Editing a minibinder against gamma-glutamylaminecyclotransferase

The target is gamma-glutamylaminecyclotransferase from Neopterygii, a group of ray-finned fishes. The structures here are computed, as are the outcomes, so every effect on binding is a prediction.

Target sequence: MRRLFPTTLGIFSFLLPATQMTHIFVYGTLKKGQPNHYRMLDSTKGNAKFLGCARTVEKYPLVIADKHNIPFLLNVPGEGQRVQGEIYSVDDPMLKFLDWFESCPQMYQRTQVLLEVEEWVGEGEGTPQVGGTTDAFVYSTTTYKPEWLQYPTFESYDAYGDHGLQYVTREDRGSD

Starting binder: QPTEEEIEEFKKEFKEFYDAFKEKEAEAAESNPENGGKLSEEELEEFWAQWEKYEDEYFLLLGH

A model of the two together, with the target as the first chain:
């Protein structure tokens, strides 16, 4: 029996660690059209480039919780729904800013997630096909109150959606 | 509005609290020879009580 499999590995991926770029999946207030998206565009913090849209391969509970109606992705794979979001390529300064903004690792942990690509506008070799999979990092949490697992789950977060849980921005929190 | 200094002081305190808790978890895992060591129900209740205070202040100061 003849098997004709082309050998695709004749060359190492000879990537010197040049500019380190990290793929980040965002599902909450950092998405386009959401209250904190402007932070992804702030070049004084670093650079982030939109690559496309994706959905988690595994289910996760995406809940709106806390008295400020914050979206949380709970790192409980297999529960909830497949979560829609956006993939960004970020440089090290932007990654440090996002870790700071998310209070990583205390409030959220940056963990790897497998995504099914729904749209891709990034360029270069290694571009995933629509319908294919790719890995990225996501800010999820294992530090959450047990009652959050009983909250409604979402496929997609919209701060302005008709769920009655209006997100309270930092500027609106506190006194008054 | 919180100042940058107030935010950084909060983050320092939050990190110290979190690191202390992770050390307690690791010590429990090592010192309990047969069951892998777990924090007591009382210790977890104390953690959640203190965690809730930091969580409230985090979202008050930083947003998300």
């Amino acid at each position: 029996m003849r098997r004709l499999f082309p050998t695709t590995l004749g060359i190492f991926s000879f990537l010197l660690p040049a500019t380190q770029m990290t793929h980040i999946f965002v599902y909450g207030t950092l998405k386009k059209g959401q209250p904190n998206h402007y932070r992804m565009l702030d070049s004084t913090k670093g650079n982030a480039k939109f690559l496309g849209c994706a959905r988690t391969v595994e289910k996760y509970p995406l809940v709106i919780a806390d008295k400020h109606n914050i979206p949380f992705l709970l790192n409980v794979p297999g529960e909830g729904q497949r979560v829609q979001g956006e993939i960004y390529s970020v440089d090290d300064p932007m990654l440090k800013f996002l870790d700071w903004f998310e209070s990583c690792p205390q409030m959220y942990q940056r963990t790897q997630v497998l995504l099914e690509v729904e749209e891709w506008v990034g360029e270069g070799e290694g571009t995933p096909q629509v319908g294919g999979t790719t890995d990225a990092f996501v800010y999820s949490t294992t530090t959450y109150k047990p009652e959050w697992l009983q909250y409604p789950t979402f496929e997609s977060y919209d701060a302005y959606g008709d769920h009655g849980l209006q997100y309270v921005t930092r500027e609106d929190r506190g006194s008054d | 509005q919180p100042t940058e200094e107030e935010i950084e002081e909060f983050k320092k305190e939050f990190k110290e609290f979190y690191d202390a808790f992770k050390e307690k978890e690791a010590e429990a895992a090592e010192s309990n020879p047969e069951n892998g060591g777990k924090l007591s129900e009382e210790e977890l209740e104390e953690f959640w009580a203190q965690w809730e205070k930091y969580e409230d202040e985090y979202f008050l100061l930083l947003g998300h």

The site combines a helical stretch at target Trp100 to Glu102, the loop that follows through Met107, loops around Asp66 and Thr143, and a helix bearing Arg170 and Arg173. The 64-residue binder lays two helices across it. Each trial edits the best binder so far, called the parent sequence. Edits always refer to the binder, and target residues are identified as such.

Once Phe14→Leu + Tyr58→Phe is in the sequence, predicted affinity is much higher. Leu14, in the first helix, keeps the contacts with target Gln106 and Met107. In the second helix, Phe58 gives up a hydrogen bond to the backbone of target Phe101 but packs against target Glu102 and Tyr108 as well as Ser103 and Met107. Packing may matter more here than the hydroxyl, though this trial cannot separate the edits. Both carry forward.

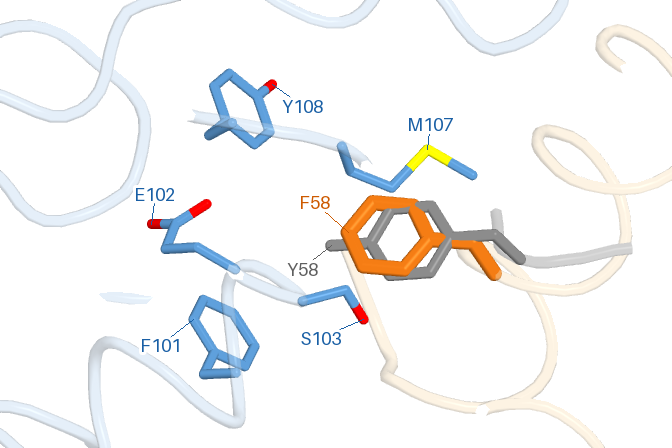
Tyr58→Phe beside target Phe101, Met107 and Tyr108, with the old side chain gray, the new one orange and the target's residues blue. Here and below, any dashes link polar atoms that lie close in one sampled model; only those that persist from model to model count as bonds in the text.

The pair Gln1→Leu + Tyr18→Trp is predicted to underperform the parent sequence by far. Gln1 has no lasting target contact, while Tyr18 rests on target Gln106. The variant cannot be placed reliably, so crowding by the larger indole is only a possibility.

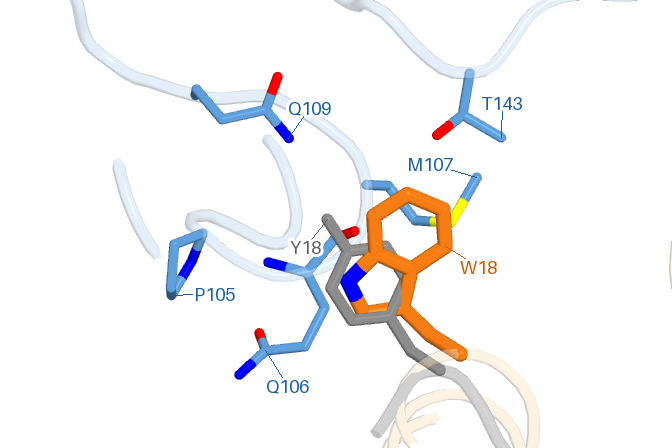
Tyr18→Trp near target Pro105, Gln106 and Met107.

Due to Lys11→Phe + Lys15→Ile + Phe59→Ile, the modelled interaction is severely undermined, leaving no dependable arrangement. Lys15 only grazes target Gln106, and Phe59 lies against target Asp66, Ile70 and Phe72. Lys11 packs on target Trp100 and hydrogen-bonds to its backbone and to target Ser103. Phenylalanine cannot make those bonds, which is one plausible cause.

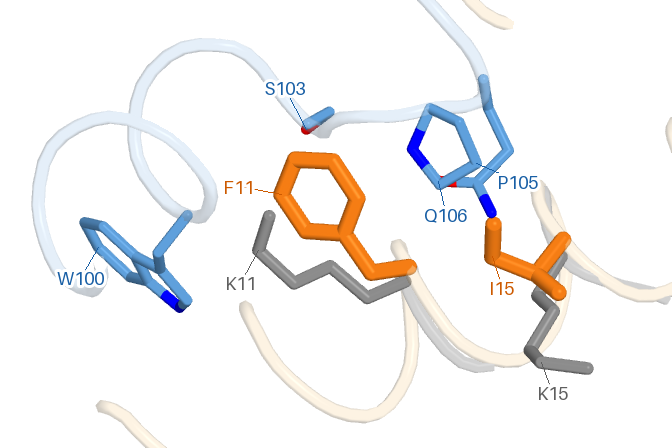
Lys11→Phe and Lys15→Ile laid onto the parent's pose, near target Trp100, Ser103 and Gln106.

In the Asp56→Met + Leu62→Glu variant, predicted binding is far weaker than in the parent sequence, and its position is uncertain. Asp56 sits near the like charge of target Asp66 but forms a salt bridge with target Lys67, which methionine cannot. Glu62 puts a charge where leucine packs on target Trp100. Either change could be costly.

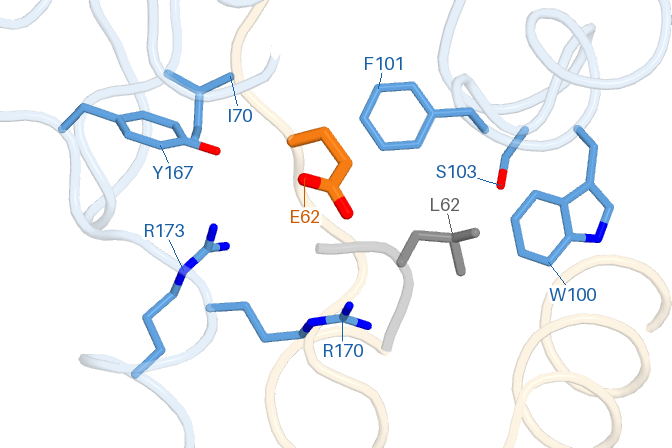
Leu62→Glu laid onto the parent's pose, near target Trp100 and Phe101.

Taken alone, Gln1→Leu has an unfavorable predicted effect. The previously free terminal position now touches target Glu171, a charged partner that offers leucine little. The loss is smaller than in the earlier pair, suggesting that Trp18 added harm there.

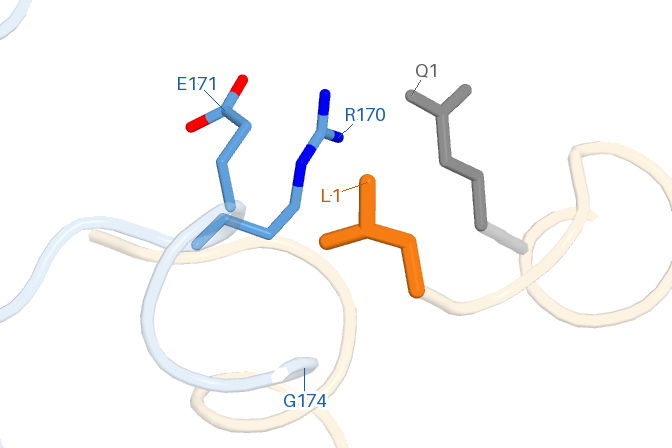
Gln1→Leu near target Arg170 and Glu171.

Basically, Leu14→Phe + Glu30→Ala + Phe58→Tyr pushes predicted binding far downward. Position 30 stays off the target, and Phe14 has the same partners as leucine. Tyr58 regains its bond to the target Phe101 backbone but loses target Tyr108, while binder Lys11 and His64 each lose a hydrogen bond. The result is consistent with undoing the first trial's gain.

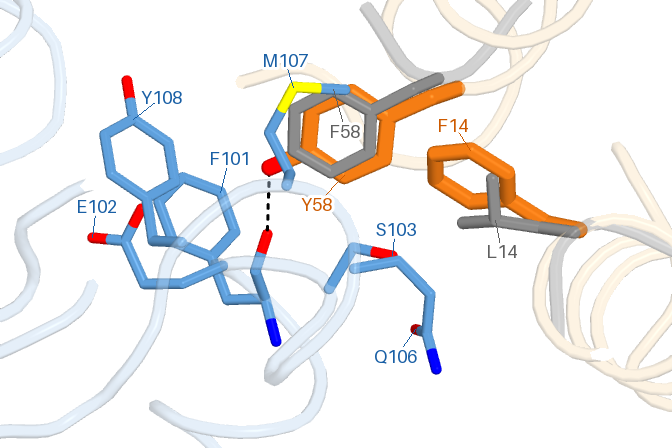
Phe58→Tyr and Leu14→Phe near target Phe101, Gln106, Met107 and Tyr108.

With Phe10→Leu + Lys15→Tyr in place, expected affinity is much lower. Position 10 loses its faint touch on target Ser103 and Met107, while Tyr15 presses against target Ser103 and Gln106. The binder shifts and gains contacts farther along its first helix, but Ile7 leaves target Trp100 and Lys11 loses its bond to target Ser103. The new contacts apparently do not repay those losses.

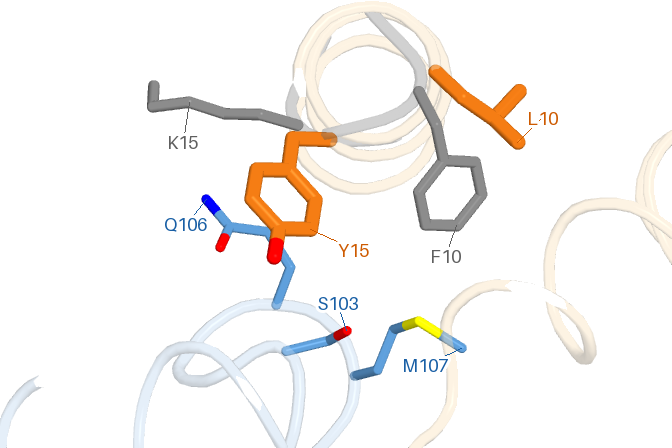
Lys15→Tyr and Phe10→Leu near target Ser103, Gln106 and Met107.

The set Ala49→Lys + Glu55→Arg + Phe59→Ile outperforms the parent sequence in the model. Position 49 stays clear of the target. Glu55 faces the like charge of target Asp66, whereas Arg55 forms a salt bridge with it and adds target Phe72 and Trp148 to the existing Met107 contact. Ile59 trades the ring's contacts for target His68. Relief of repulsion is a plausible reason, although no edit is isolated. All three carry forward.

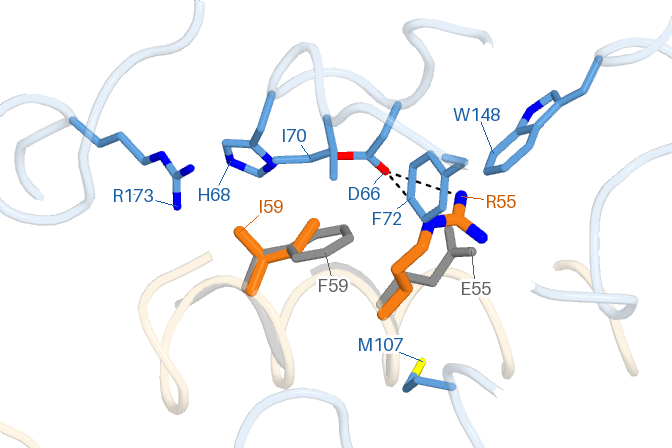
Phe59→Ile and Glu55→Arg near target Asp66, His68, Phe72 and Trp148.

Through Lys11→Glu + Tyr18→Phe, the computed interaction is badly weakened, and no trustworthy complex emerges. Glutamate cannot donate lysine's hydrogen bond to the target Trp100 backbone. Phe18 also removes a hydroxyl beside target Gln106, so the blame remains shared.

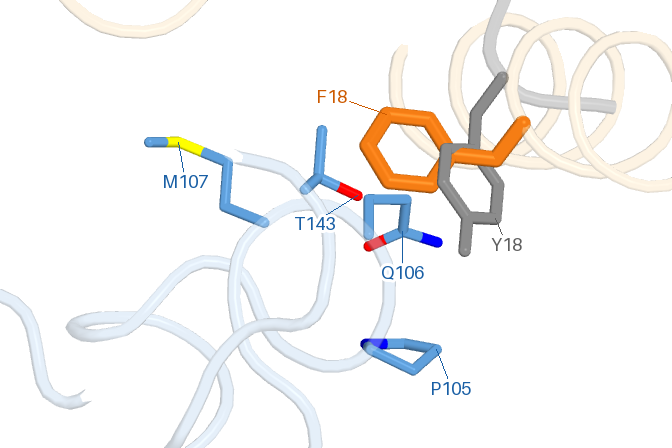
Tyr18→Phe near target Pro105, Gln106 and Met107.

The Phe10→Val + Lys11→Val variant is predicted to bind far more weakly than the parent sequence, with no clear placement. Phe10 only brushes target Ser103, but valine cannot replace the bonds from Lys11 to target Trp100 and Ser103. Adjacent valines may also destabilize the helix.

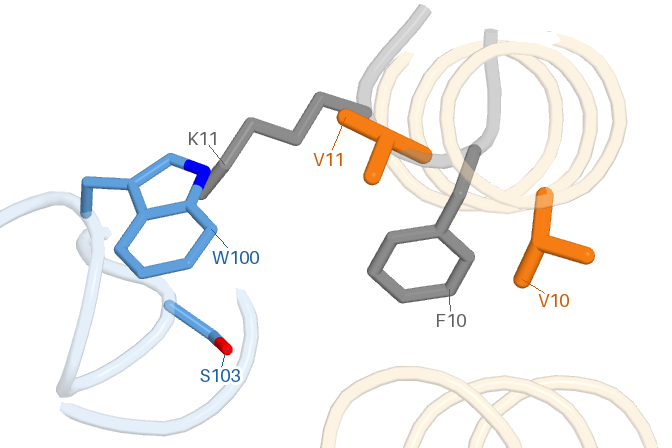
Lys11→Val and Phe10→Val near target Trp100 and Ser103.

By itself, Phe58→Tyr is unfavorable for predicted binding. Tyrosine keeps all of phenylalanine's packing partners and adds the bond to the target Phe101 backbone. Stripping water from the hydroxyl may cost more than that bond returns. This isolates a preference for Phe58.

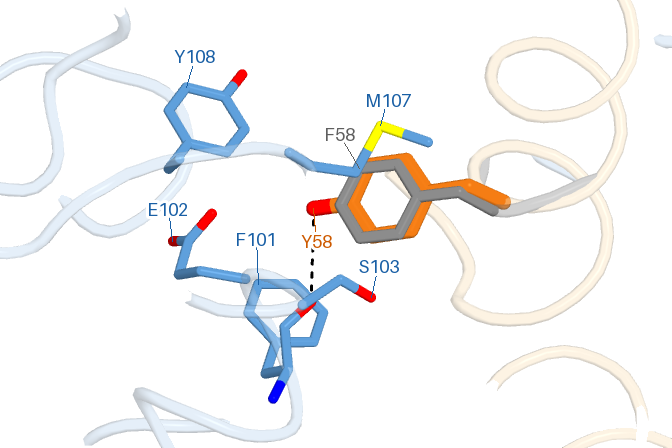
Phe58→Tyr among target Phe101, Ser103, Met107 and Tyr108.

Overall, Phe10→Tyr + Ile59→Leu moves modelled binding downward. Tyr10 remains at the fringe. Leu59 keeps target His68 and adds target Ile70 and a backbone bond to target Arg173, while binder Glu8 loses its bond to target Trp100. These mixed changes do not clearly explain the decline.

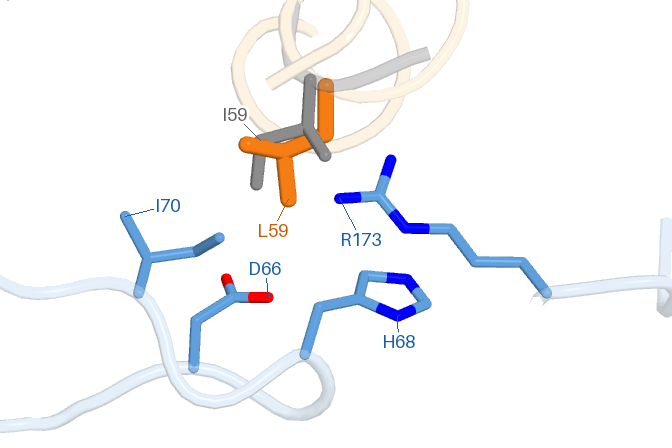
Ile59→Leu near target His68, Ile70 and Arg173.

Once Ser40→Thr is in the sequence, predicted affinity is about the same. Neither side chain engages the target from this loop between the helices, and the parent sequence stays.

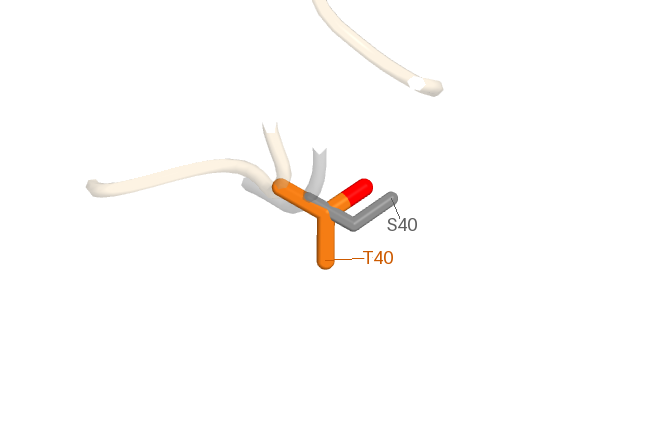
Ser40→Thr, with no target residue close enough to draw.

The edit Trp48→Val falls far short of the parent sequence in predicted binding. Trp48, in the second helix, spreads across target Thr143, Tyr144 and Lys145. With valine the binder has no convincing position, suggesting that this loop needs a broad side chain against it.

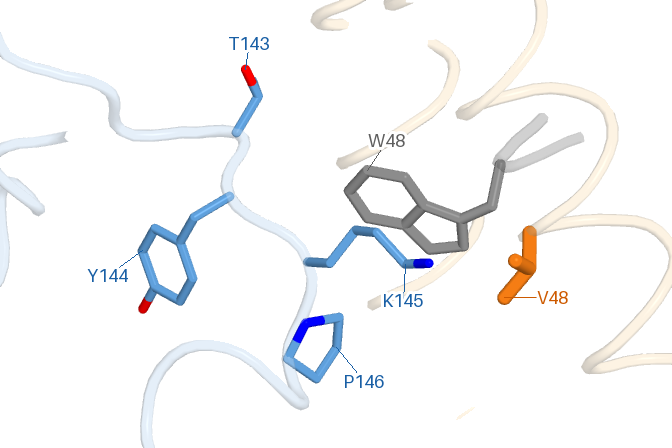
Trp48→Val beside target Thr143, Tyr144 and Lys145.

Due to Ile59→Tyr + Leu62→Met, the predicted interaction is undermined. Tyr59 adds target Ile70 to His68, and Met62 adds target Phe101 to Trp100. However, binder Gln1 and Leu60 both lose hold of target Arg170, which may outweigh the extra packing.

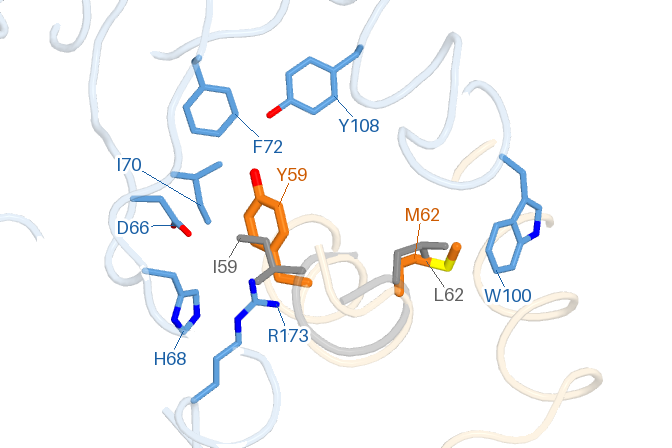
Ile59→Tyr and Leu62→Met near target His68, Ile70 and Trp100.

In the Leu60→Tyr variant, modelled binding is stronger than in the parent sequence. Both residues, near the end of the second helix, pack on target Arg170 and bond to it through their backbone. An aromatic ring may suit arginine's flat, charged group better, though the contacts show no new partner. Tyr60 carries forward.

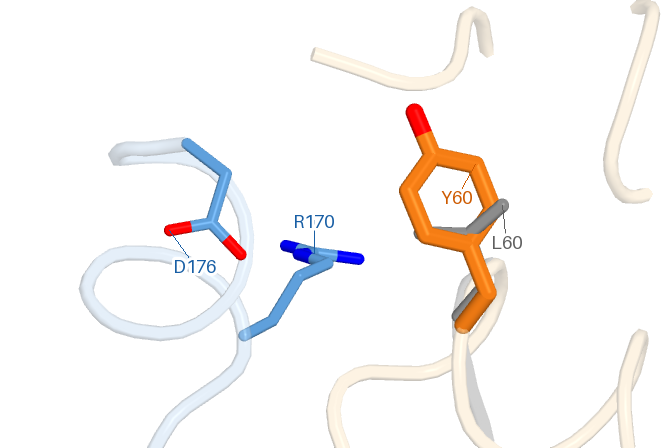
Leu60→Tyr near target Arg170 and Asp176.

For Leu14→Phe + Ile59→Phe, the predicted effect is strongly unfavorable. Phe14 again meets target Gln106 and Met107. Ile59 now rests on target Ile70, and Phe59 adds target Asp66 and Phe72, but binder Trp51 loses target Gln106. That loss also accompanied the earlier return to Phe14, hinting that the ring disturbs its neighbors.

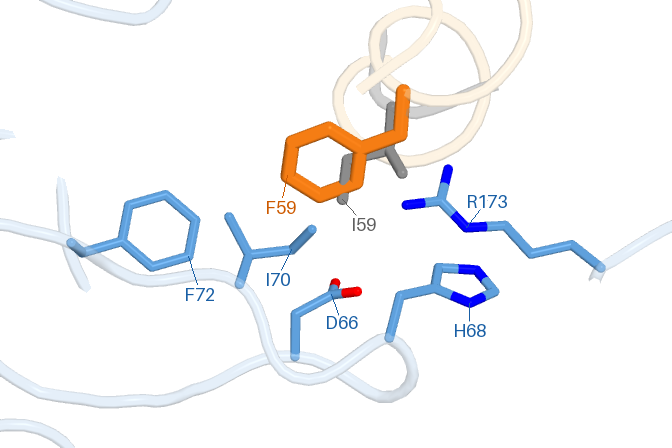
Ile59→Phe near target Asp66, Ile70 and Phe72.

In short, Tyr18→Leu + Glu52→Phe + Leu61→Ile drives expected binding far downward, leaving the complex unresolved. The edits remove the ring on target Gln106 and a salt bridge to target Lys145, and alter a residue whose backbone bonds to target Arg170. Their separate costs are unknown.

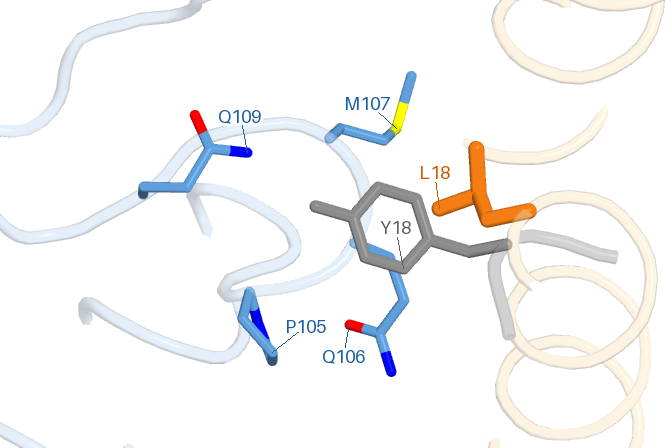
Tyr18→Leu near target Pro105, Gln106 and Met107.

With Glu8→Arg + Lys11→His + Arg55→Leu in the sequence, predicted affinity is roughly unchanged. Arg8 loses the bond to target Trp100, but His11 preserves lysine's bonds to target Trp100 and Ser103. Arg55 has already lost its salt bridge in the current parent, and Leu55 packs on the same target Met107 and Trp148. Preserving these roles may explain the tie, and the parent sequence stays.

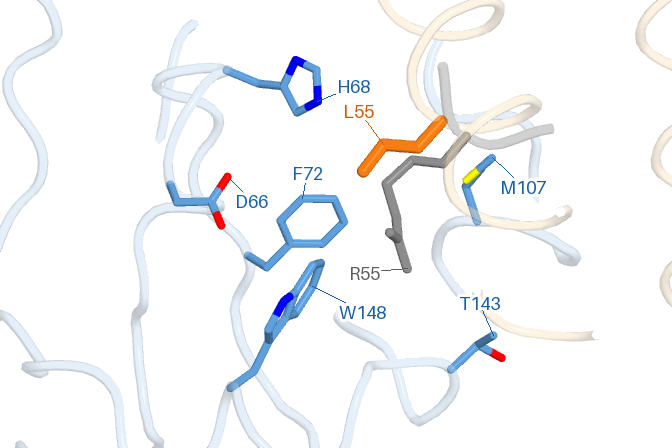
Arg55→Leu near target Asp66, Met107 and Trp148.

The best design carries Phe14→Leu + Ala49→Lys + Glu55→Arg + Tyr58→Phe + Phe59→Ile + Leu60→Tyr. It is predicted to bind far better than the start, with a confidently modelled interface.

Final binder: QPTEEEIEEFKKELKEFYDAFKEKEAEAAESNPENGGKLSEEELEEFWKQWEKYRDEFIYLLGH

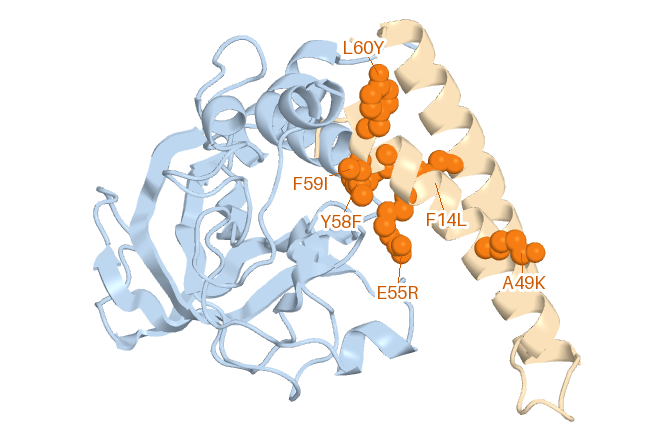
The final complex, with the target pale blue, the binder pale orange and side chains that differ from the start as orange spheres.

The predictions favor a broad aromatic at binder position 48 against target Thr143 to Lys145, phenylalanine over tyrosine at 58 beside target Met107, and tyrosine over leucine at 60 against target Arg170. Single edits support each choice.

Combined edits give less certain guidance. They favor a hydrogen-bond donor, lysine or histidine, at binder position 11 and a nonpolar residue at 62, both against target Trp100. Around target Gln106 they favor leucine at 14 and tyrosine at 18. Position 55 appears to suit arginine or leucine against target Met107 and Trp148, and 59 suits isoleucine. The acids at 52 and 56 seem worth keeping opposite target Lys145 and Lys67.

The predictions argue against acids at 11, 55 or 62, rings at 14 or 59, leucine at the first position, and extra contacts gained at the expense of the hold on target Trp100 or Arg170.